# Reading a nanobody interface on an Emticicia DUF7683 domain

What should a binder offer a surface whose most striking feature is a glutamate on a strand, with a phenylalanine, a cysteine and a tyrosine close by in the sequence? That is the puzzle posed by the target, a DUF7683 domain-containing protein from Emticicia. The binder is a nanobody. All structures and binding effects described here are computed predictions, and none has been measured.

Target sequence: MEEVQRIIAYYNKESEDLVGEYPINLSLDILNTIFVPSPEDDIHLYFVYEIKENQATVLKKYTNIEFDFSNYSYFLECYNVSS

Starting nanobody: QVQLQESGGGLVQAGGSLRLSCAASERNFELYAMGWFRQGPGKEREFAAAIIVISRRKYYADSVKGRFTISRDNDKNTVYLQMNSLKPDDTAVYYCAAFLYKGGLDPTPLEEYDYWGQGTQVTVSS

Here is the predicted structure of the unmutated complex.
Amino acid sequence: MEEVQRIIAYYNKESEDLVGEYPINLSLDILNTIFVPSPEDDIHLYFVYEIKENQATVLKKYTNIEFDFSNYSYFLECYNVSS
Amino acid sequence: QVQLQESGGGLVQAGGSLRLSCAASERNFELYAMGWFRQGPGKEREFAAAIIVISRRKYYADSVKGRFTISRDNDKNTVYLQMNSLKPDDTAVYYCAAFLYKGGLDPTPLEEYDYWGQGTQVTVSS
């Protein structure tokens, strides 16, 4: 397994601009209870996944994030840890 | 496999506007980064703009920032490049390109892109 940094990035719904990012340190075991791989072979969750209210309900148990879906869209994103 | 079809090129006067379209033949369109590259006369192909389709995270070359806007319409599997305040230096063949976006790859190097359209000519007259 390559070293990765996962984040929750959020975007302004109207302007679509990136507003901020929250680094997260959740295991794949936990993340796979929240997100269904898409495509099916993305078992390491390397693609971008939208976080909707049902994912947020579970994510609140592991993070201090206050989700505001009225103003923001949220995504799980994965980046290689290099340099 | 992804097939890309550009449209919207043409001849325009300096200061004018054009909108380029790139239609993708791919059911999983939201999994992709989509980019626009351009190649002017006697120049190498260079990055202009990119969008991460699902999040709409956008990237622009400094030379076009503020004048060009990339956007997408998921219902039509299409990305757009709105080009305003066009200059003669914007004269180029514009290419649409795509790759599967995972691991937060940088979408600005042309080497990341696996799929390319045939290009559309934009000519800006003085």
């Amino acid at each position: 397994m390559e070293e990765v940094q996962r984040i929750i990035a959020y975007y302004n719904k109207e302007s679509e601009d990136l507003v901020g990012e929250y680094p997260i340190n959740l295991s794949l075991d936990i993340l796979n209870t929240i997100f269904v791989p898409s495509p099916e072979d993305d078992i390491h969750l390397y693609f971008v996944y939208e976080i909707k209210e049902n994912q947020a309900t579970v994510l609140k148990k592991y993070t201090n994030i206050e989700f505001d879906f009225s103003n923001y869209s949220y995504f799980l994103e994965c980046y290689n840890v290099s340099s | 496999q992804v097939q890309l079809q550009e449209s919207g090129g043409g001849l325009v006067q300096a200061g004018g506007s054009l909108r380029l379209s790139c239609a993708a033949s791919e059911r999983n369109f939201e999994l992709y980064a989509m980019g626009w590259f351009r190649q002017g006369p006697g120049k190498e192909r260079e990055f202009a703009a990119a969008i991460i389709v699902i999040s709409r995270r956008k990237y622009y070359a400094d030379s076009v920032k503020g004048r060009f806007t990339i956007s997408r319409d998921n219902d039509k599997n299409t990305v757009y490049l709105q080009m305003n305040s066009l200059k003669p230096d914007d004269t180029a063949v514009y290419y649409c390109a795509a790759f599967l976006y995972k691991g937060g790859l940088d979408p600005t190097p042309l080497e990341e892109y696996d799929y390319w359209g045939q290009g559309t000519q934009v000519t800006v007259s003085s």

Residues are numbered sequentially along each chain, not by an antibody scheme. The distinctive acid is target Glu77. In the starting model, binder Arg57 in CDR2 forms salt bridges with it and with Glu21, another strand acid. Around them, CDR2 also meets target Tyr11, Glu16, Val48 and Phe75, CDR1 reaches Pro39 and Phe47, and CDR3 covers the loop from Tyr46 to Val48. Each trial changes one binder residue in the reference, the best design so far.

## Trial 1: R57N

What happens when CDR2 Arg57 becomes asparagine? The arginine bridges target Glu21 and Glu77, hydrogen-bonds to Tyr11, and packs against Tyr11 and Leu18.

Prediction: computed binding goes down sharply, and the starting design remains the reference. The model finds no reliable placement for Asn57, so its contacts cannot be read. A likely reason is charge: asparagine is neutral and cannot form salt bridges with the two glutamates.

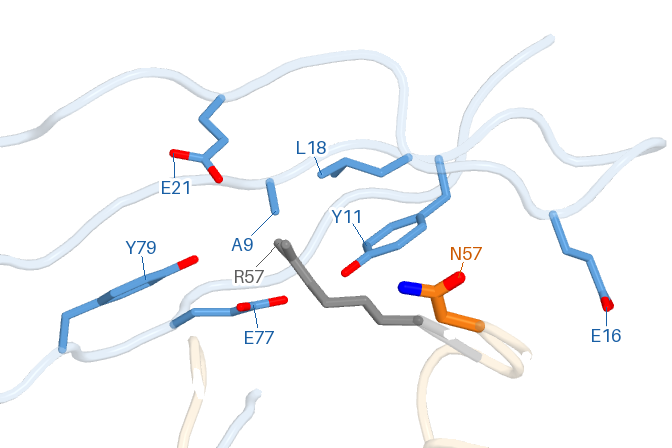
R57N, with the old side chain in gray, the new one in orange and target residues, including Tyr11, Glu21 and Glu77, in blue. Each close-up shows one of several predicted models, with close polar atoms joined by dashes; the text goes by what most predictions agree on, which may be fewer bonds.

## Trial 2: I54V

How does the interface respond when Ile54 in CDR2 is trimmed to valine? The isoleucine lies against target Val48 and Phe75.

Prediction: the edit is expected to reduce affinity, so Ile54 stays. Val54 still meets Val48 but no longer contacts Phe75. The smaller side chain probably gives up useful hydrophobic contact.

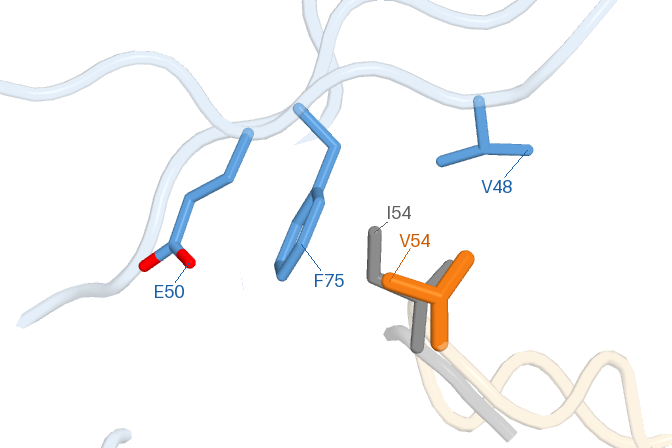
I54V beside target Val48, Glu50 and Phe75.

## Trial 3: S55D

Can CDR2 Ser55 be exchanged for aspartate? The serine packs against target Tyr11 and Phe75, next in sequence to the arginine that bridges the acids.

Prediction: predicted binding is much weaker, and the reference is unchanged. The model gives no dependable position for Asp55. One plausible cause is the added negative charge, which is poorly suited to a site already rich in target glutamates.

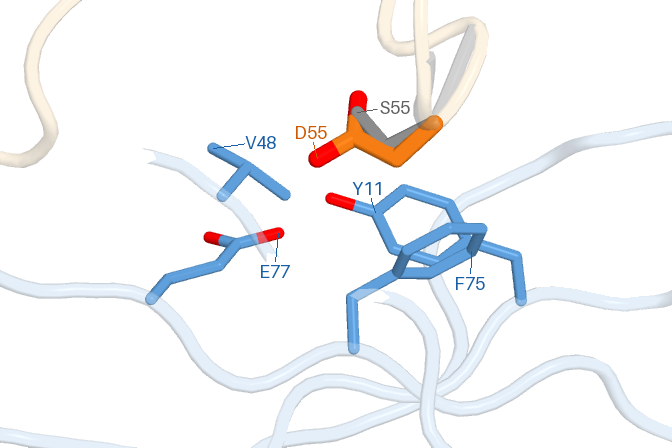
S55D laid onto the earlier design's pose, with target Tyr11, Val48, Phe75 and Glu77.

## Trial 4: L31D

What if Leu31 in CDR1 gives way to aspartate? The leucine packs on target Pro39 and Phe47, both in loops.

Prediction: computed binding goes down, and Leu31 is kept. Asp31 holds no steady contact with the target. Elsewhere, binder Arg57 trades packing on Leu18 for packing on Tyr79, and framework Arg72 gains a salt bridge with target Glu16. The loss may reflect a charged side chain replacing a hydrophobic one beside proline and phenylalanine.

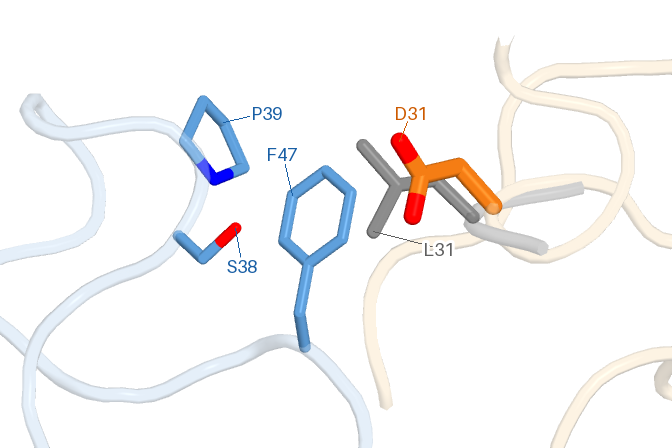
L31D near target Ser38, Pro39 and Phe47.

## Trial 5: K58F

Does CDR2 position 58 tolerate phenylalanine in place of lysine? Lys58 forms a salt bridge with target Glu16, a loop residue that binder Arg56 also bridges.

Prediction: the edit is expected to reduce affinity by a wide margin, so the reference keeps Lys58. Phe58 has no trustworthy modelled position. Phenylalanine brings aromatic bulk but no positive charge to answer Glu16, which may explain the drop.

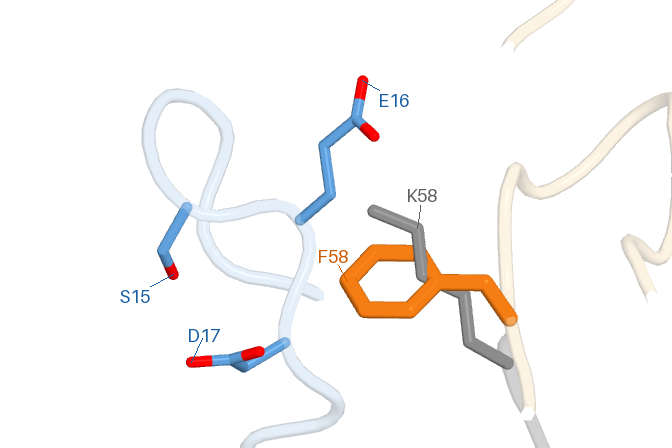
K58F near target Ser15, Glu16 and Asp17.

## Trial 6: R57W

Could a large aromatic serve at position 57? Here Arg57 becomes tryptophan, replacing the side chain that bridges target Glu21 and Glu77 and also engages Tyr11 and Leu18.

Prediction: predicted binding is far weaker, and Arg57 remains in the reference. No confident contacts can be assigned to Trp57. Tryptophan is large enough to pack but carries no charge, so the two glutamates probably lose their partner, as they would with asparagine.

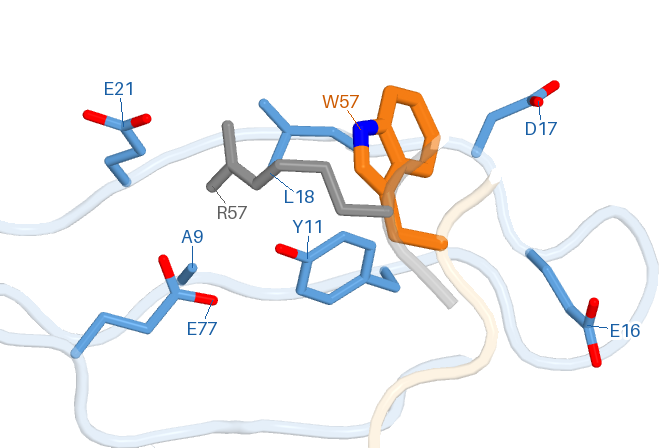
R57W among target residues including Tyr11, Leu18, Glu21 and Glu77.

## Trial 7: Y101L

What does the ring of CDR3 Tyr101 contribute? This trial replaces the tyrosine, which packs on target Val48, with leucine.

Prediction: computed binding goes down, and the edit is not carried forward. The model does not settle Leu101 in a clear position. Leucine is also hydrophobic, so the smaller size and missing aromatic ring are the likelier source of the loss.

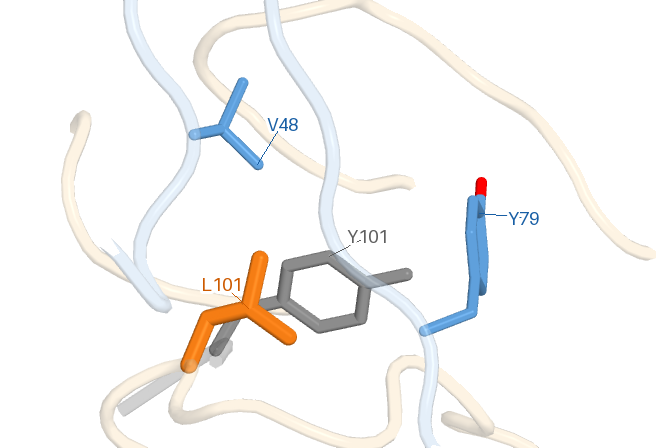
Y101L beside target Val48 and Tyr79.

## Trial 8: I54W

If valine makes CDR2 position 54 smaller, what does tryptophan do? The reference still has Ile54, which rests on target Val48 and Phe75.

Prediction: the edit is expected to reduce affinity, and Ile54 stays in place. Yet Trp54 touches Val48, Phe75 and also Glu50. Binder Ser55 gains a hydrogen bond to Glu77, Arg57 packs on Tyr79, and Arg72 bridges Glu16, while Lys102 loses its packing on Tyr46. This mostly fuller set of contacts does not explain the weaker prediction.

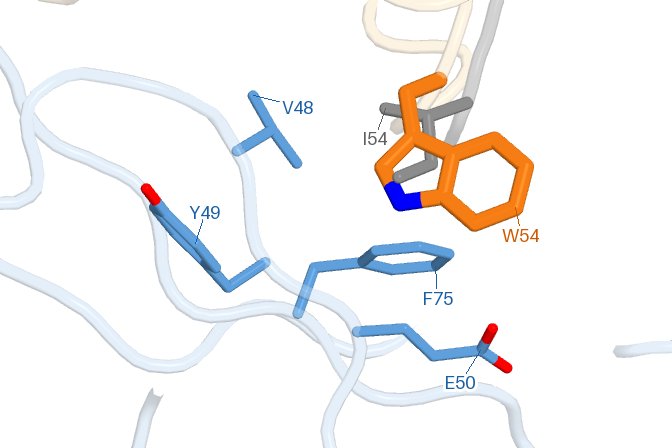
I54W with target Val48, Tyr49, Glu50 and Phe75.

## Trial 9: I54M

How does methionine compare at the same position? It replaces Ile54, still in contact with target Val48 and Phe75, with a longer, unbranched hydrophobic side chain.

Prediction: computed binding goes up, and the design with Met54 becomes the reference. Met54 touches the same two target residues as isoleucine did. The contact list therefore does not show where the gain comes from, though methionine's flexibility may let it fit the patch better.

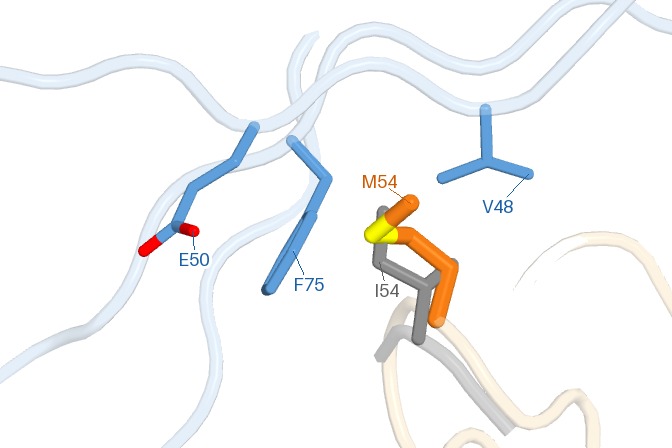
I54M against target Val48, Glu50 and Phe75.

## Trial 10: R56S

Is the charge at CDR2 position 56 needed? Arg56, which packs on target Glu16 and forms a salt bridge with it, becomes serine.

Prediction: predicted binding is stronger, and Ser56 joins Met54 in the reference. Ser56 itself makes only light contact with Tyr11 and Glu16. Meanwhile, binder Ser55 gains a hydrogen bond to Tyr11 and framework Arg72 forms a salt bridge with Glu16, although Leu31 loses its contact with Pro39. Perhaps Arg56 is dispensable because Arg72 can supply the positive charge.

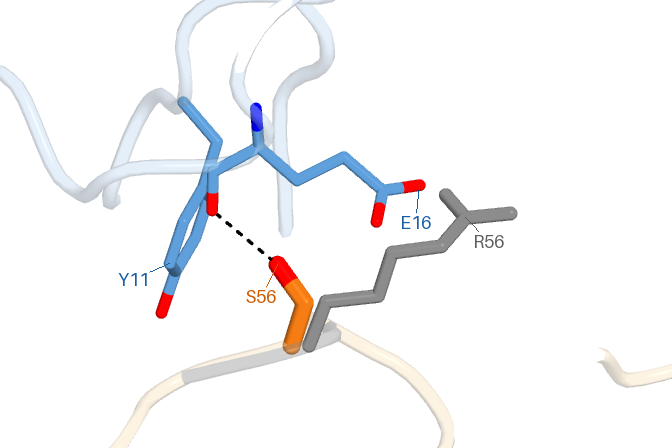
R56S near target Tyr11 and Glu16.

## Trial 11: S55A

What is the hydroxyl of CDR2 Ser55 worth? In the current reference the serine hydrogen-bonds to target Tyr11 and packs on Tyr11 and Phe75; alanine takes its place.

Prediction: the edit is expected to reduce affinity, so Ser55 remains. Ala55 keeps the packing on both target residues but loses the hydrogen bond. Since alanine is close to serine in size, the missing polar group is the probable cause.

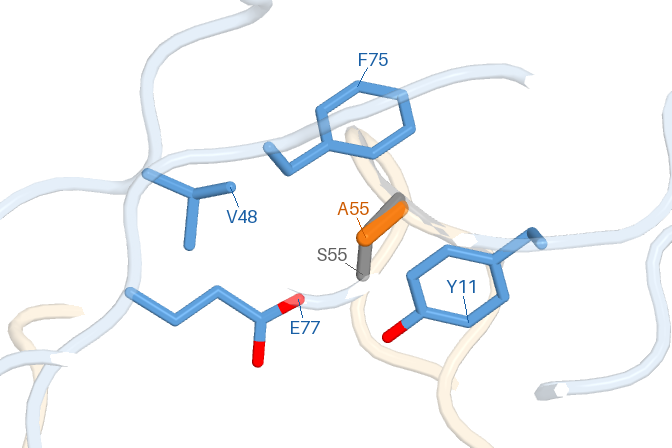
S55A with target Tyr11, Val48, Phe75 and Glu77.

## Trial 12: I52L

Does a swap between two similar hydrophobic residues matter at position 52? Ile52 in CDR2, which only grazes target Val48, becomes leucine.

Prediction: computed binding goes down markedly, and the reference keeps Ile52. The model offers no firm placement for Leu52. With so little contact at the outset and side chains so alike in size and polarity, the interface gives no clear explanation for a loss this large.

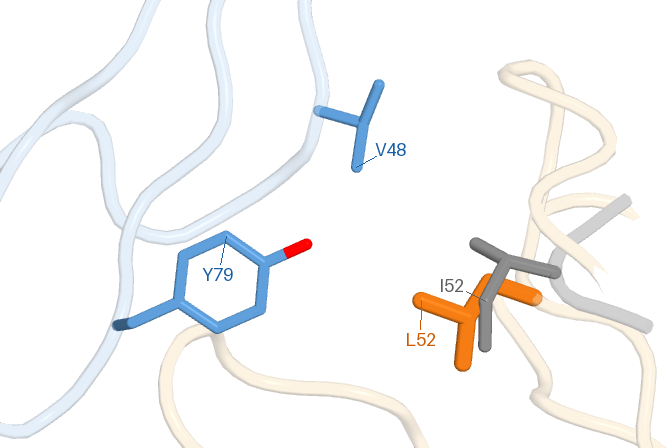
I52L near target Val48 and Tyr79.

## Trial 13: M54N

Can a polar side chain occupy CDR2 position 54? Met54, now packed on target Val48 and Phe75, is replaced by asparagine.

Prediction: predicted binding is much weaker, and Met54 stays. Asn54 cannot be placed with confidence. A polar amide is a poor match for a valine and a phenylalanine, which probably accounts for the result.

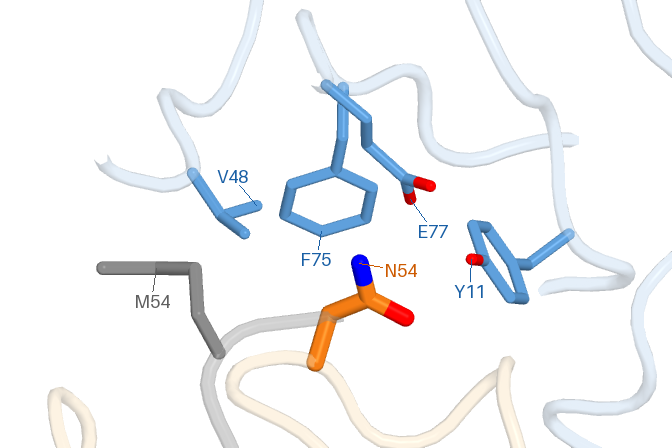
M54N laid onto the earlier design's pose, with target Tyr11, Val48, Phe75 and Glu77.

## Trial 14: K102R

Does it matter which positive residue sits at CDR3 position 102? Lys102 packs on target Tyr46 and Phe47, and the edit makes it arginine.

Prediction: computed binding holds about level, and the reference retains Lys102. Arg102 packs on the same two aromatic residues. Both side chains are long and positively charged, so they may be close to interchangeable here.

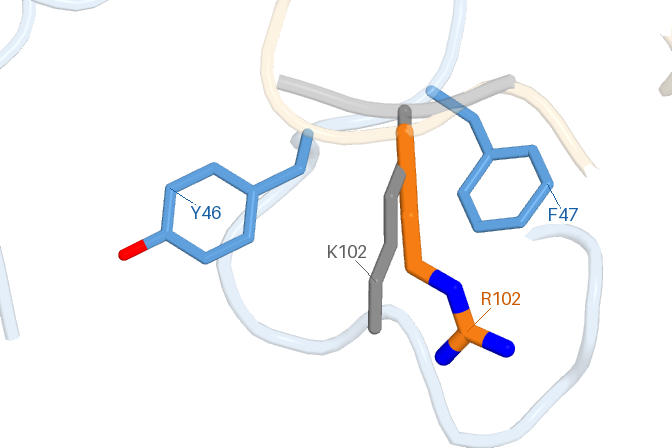
K102R beside target Tyr46 and Phe47.

## Trial 15: G104F

What follows when a residue with no side chain gains a large aromatic one? CDR3 Gly104, which shares a backbone hydrogen bond with target Cys78, becomes phenylalanine.

Prediction: the edit is expected to enhance affinity, and Phe104 enters the reference alongside Met54 and Ser56. The new side chain packs on target Glu2, Val4, Tyr46 and Asn80, while the backbone bond to Cys78 is no longer listed. The added aromatic surface likely outweighs that loss.

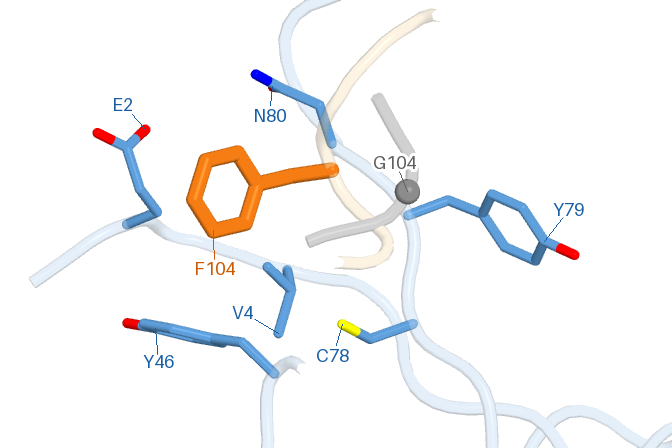
G104F among target Glu2, Val4, Tyr46, Cys78, Tyr79 and Asn80.

## Trial 16: S56H

Would a larger polar residue improve on Ser56 in CDR2? The serine side chain now hydrogen-bonds to the backbone of target Glu16, and histidine replaces it.

Prediction: predicted binding is weaker, so Ser56 is retained. His56 both hydrogen-bonds to Glu16 and packs on it, but framework Arg72 loses its salt bridge with that same glutamate. Losing this charge pairing may cost more than the histidine contacts return.

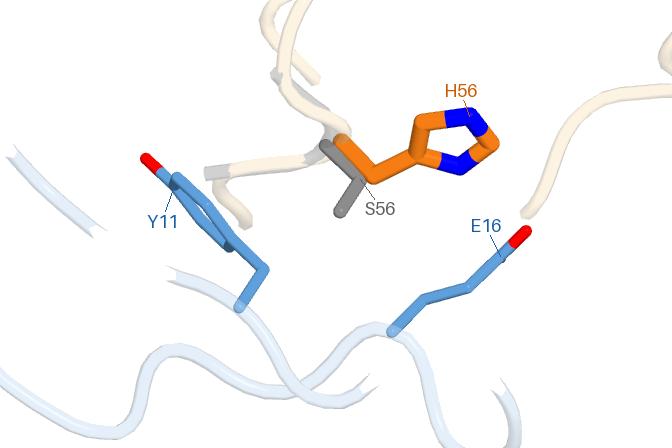
S56H with target Tyr11 and Glu16.

## The final design: I54M + R56S + G104F

Which design leads overall? It is the reference set in trial 15, carrying three edits to the starting nanobody. Its predicted binding is far stronger than that of the start, and its interface is modelled with confidence.

Final nanobody: QVQLQESGGGLVQAGGSLRLSCAASERNFELYAMGWFRQGPGKEREFAAAIIVMSSRKYYADSVKGRFTISRDNDKNTVYLQMNSLKPDDTAVYYCAAFLYKGFLDPTPLEEYDYWGQGTQVTVSS

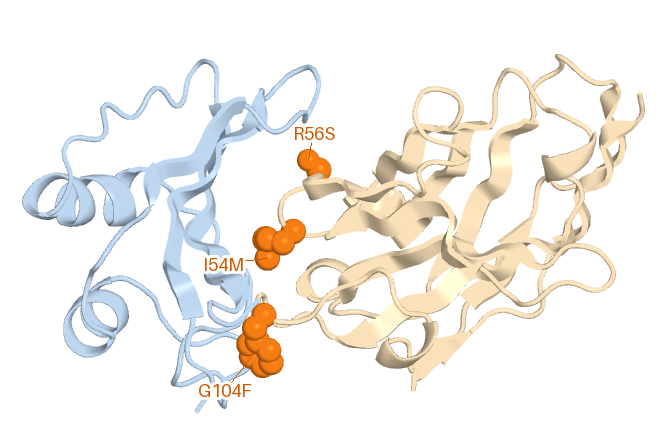
The whole final complex, with the target in pale blue, the binder in pale orange and the side chains that differ from the start as orange spheres.

## What this target wants from a binder

Which positions carry the interface? The predictions favor keeping Arg57 at the center, where its positive charge answers target Glu21 and Glu77; neither neutral replacement is tolerated. Beside it, position 55 favors a small side chain with a hydroxyl. Alanine loses the bond to Tyr11, and aspartate fares far worse.

What suits the hydrophobic patch of Val48 and Phe75? Position 54 favors methionine over isoleucine, while valine, tryptophan and asparagine all lose ground. Tyr101 and Leu31 also appear worth keeping, as do the aromatic ring at 104 and a long, positive residue at 102. Ile52 seems sensitive for reasons the contacts do not reveal.

How should target Glu16 be met? Serine at 56, with Arg72 bridging the acid, is predicted to work better than arginine or histidine there. Replacing Lys58 with phenylalanine is costly in the starting design, but the final interface no longer lists a Lys58 contact, so its present role is uncertain.

What is best avoided? The predictions weigh against adding acids at 31 or 55, removing the charge at 57, or placing a polar group at 54. A longer contact list is no guarantee either, as tryptophan at 54 shows.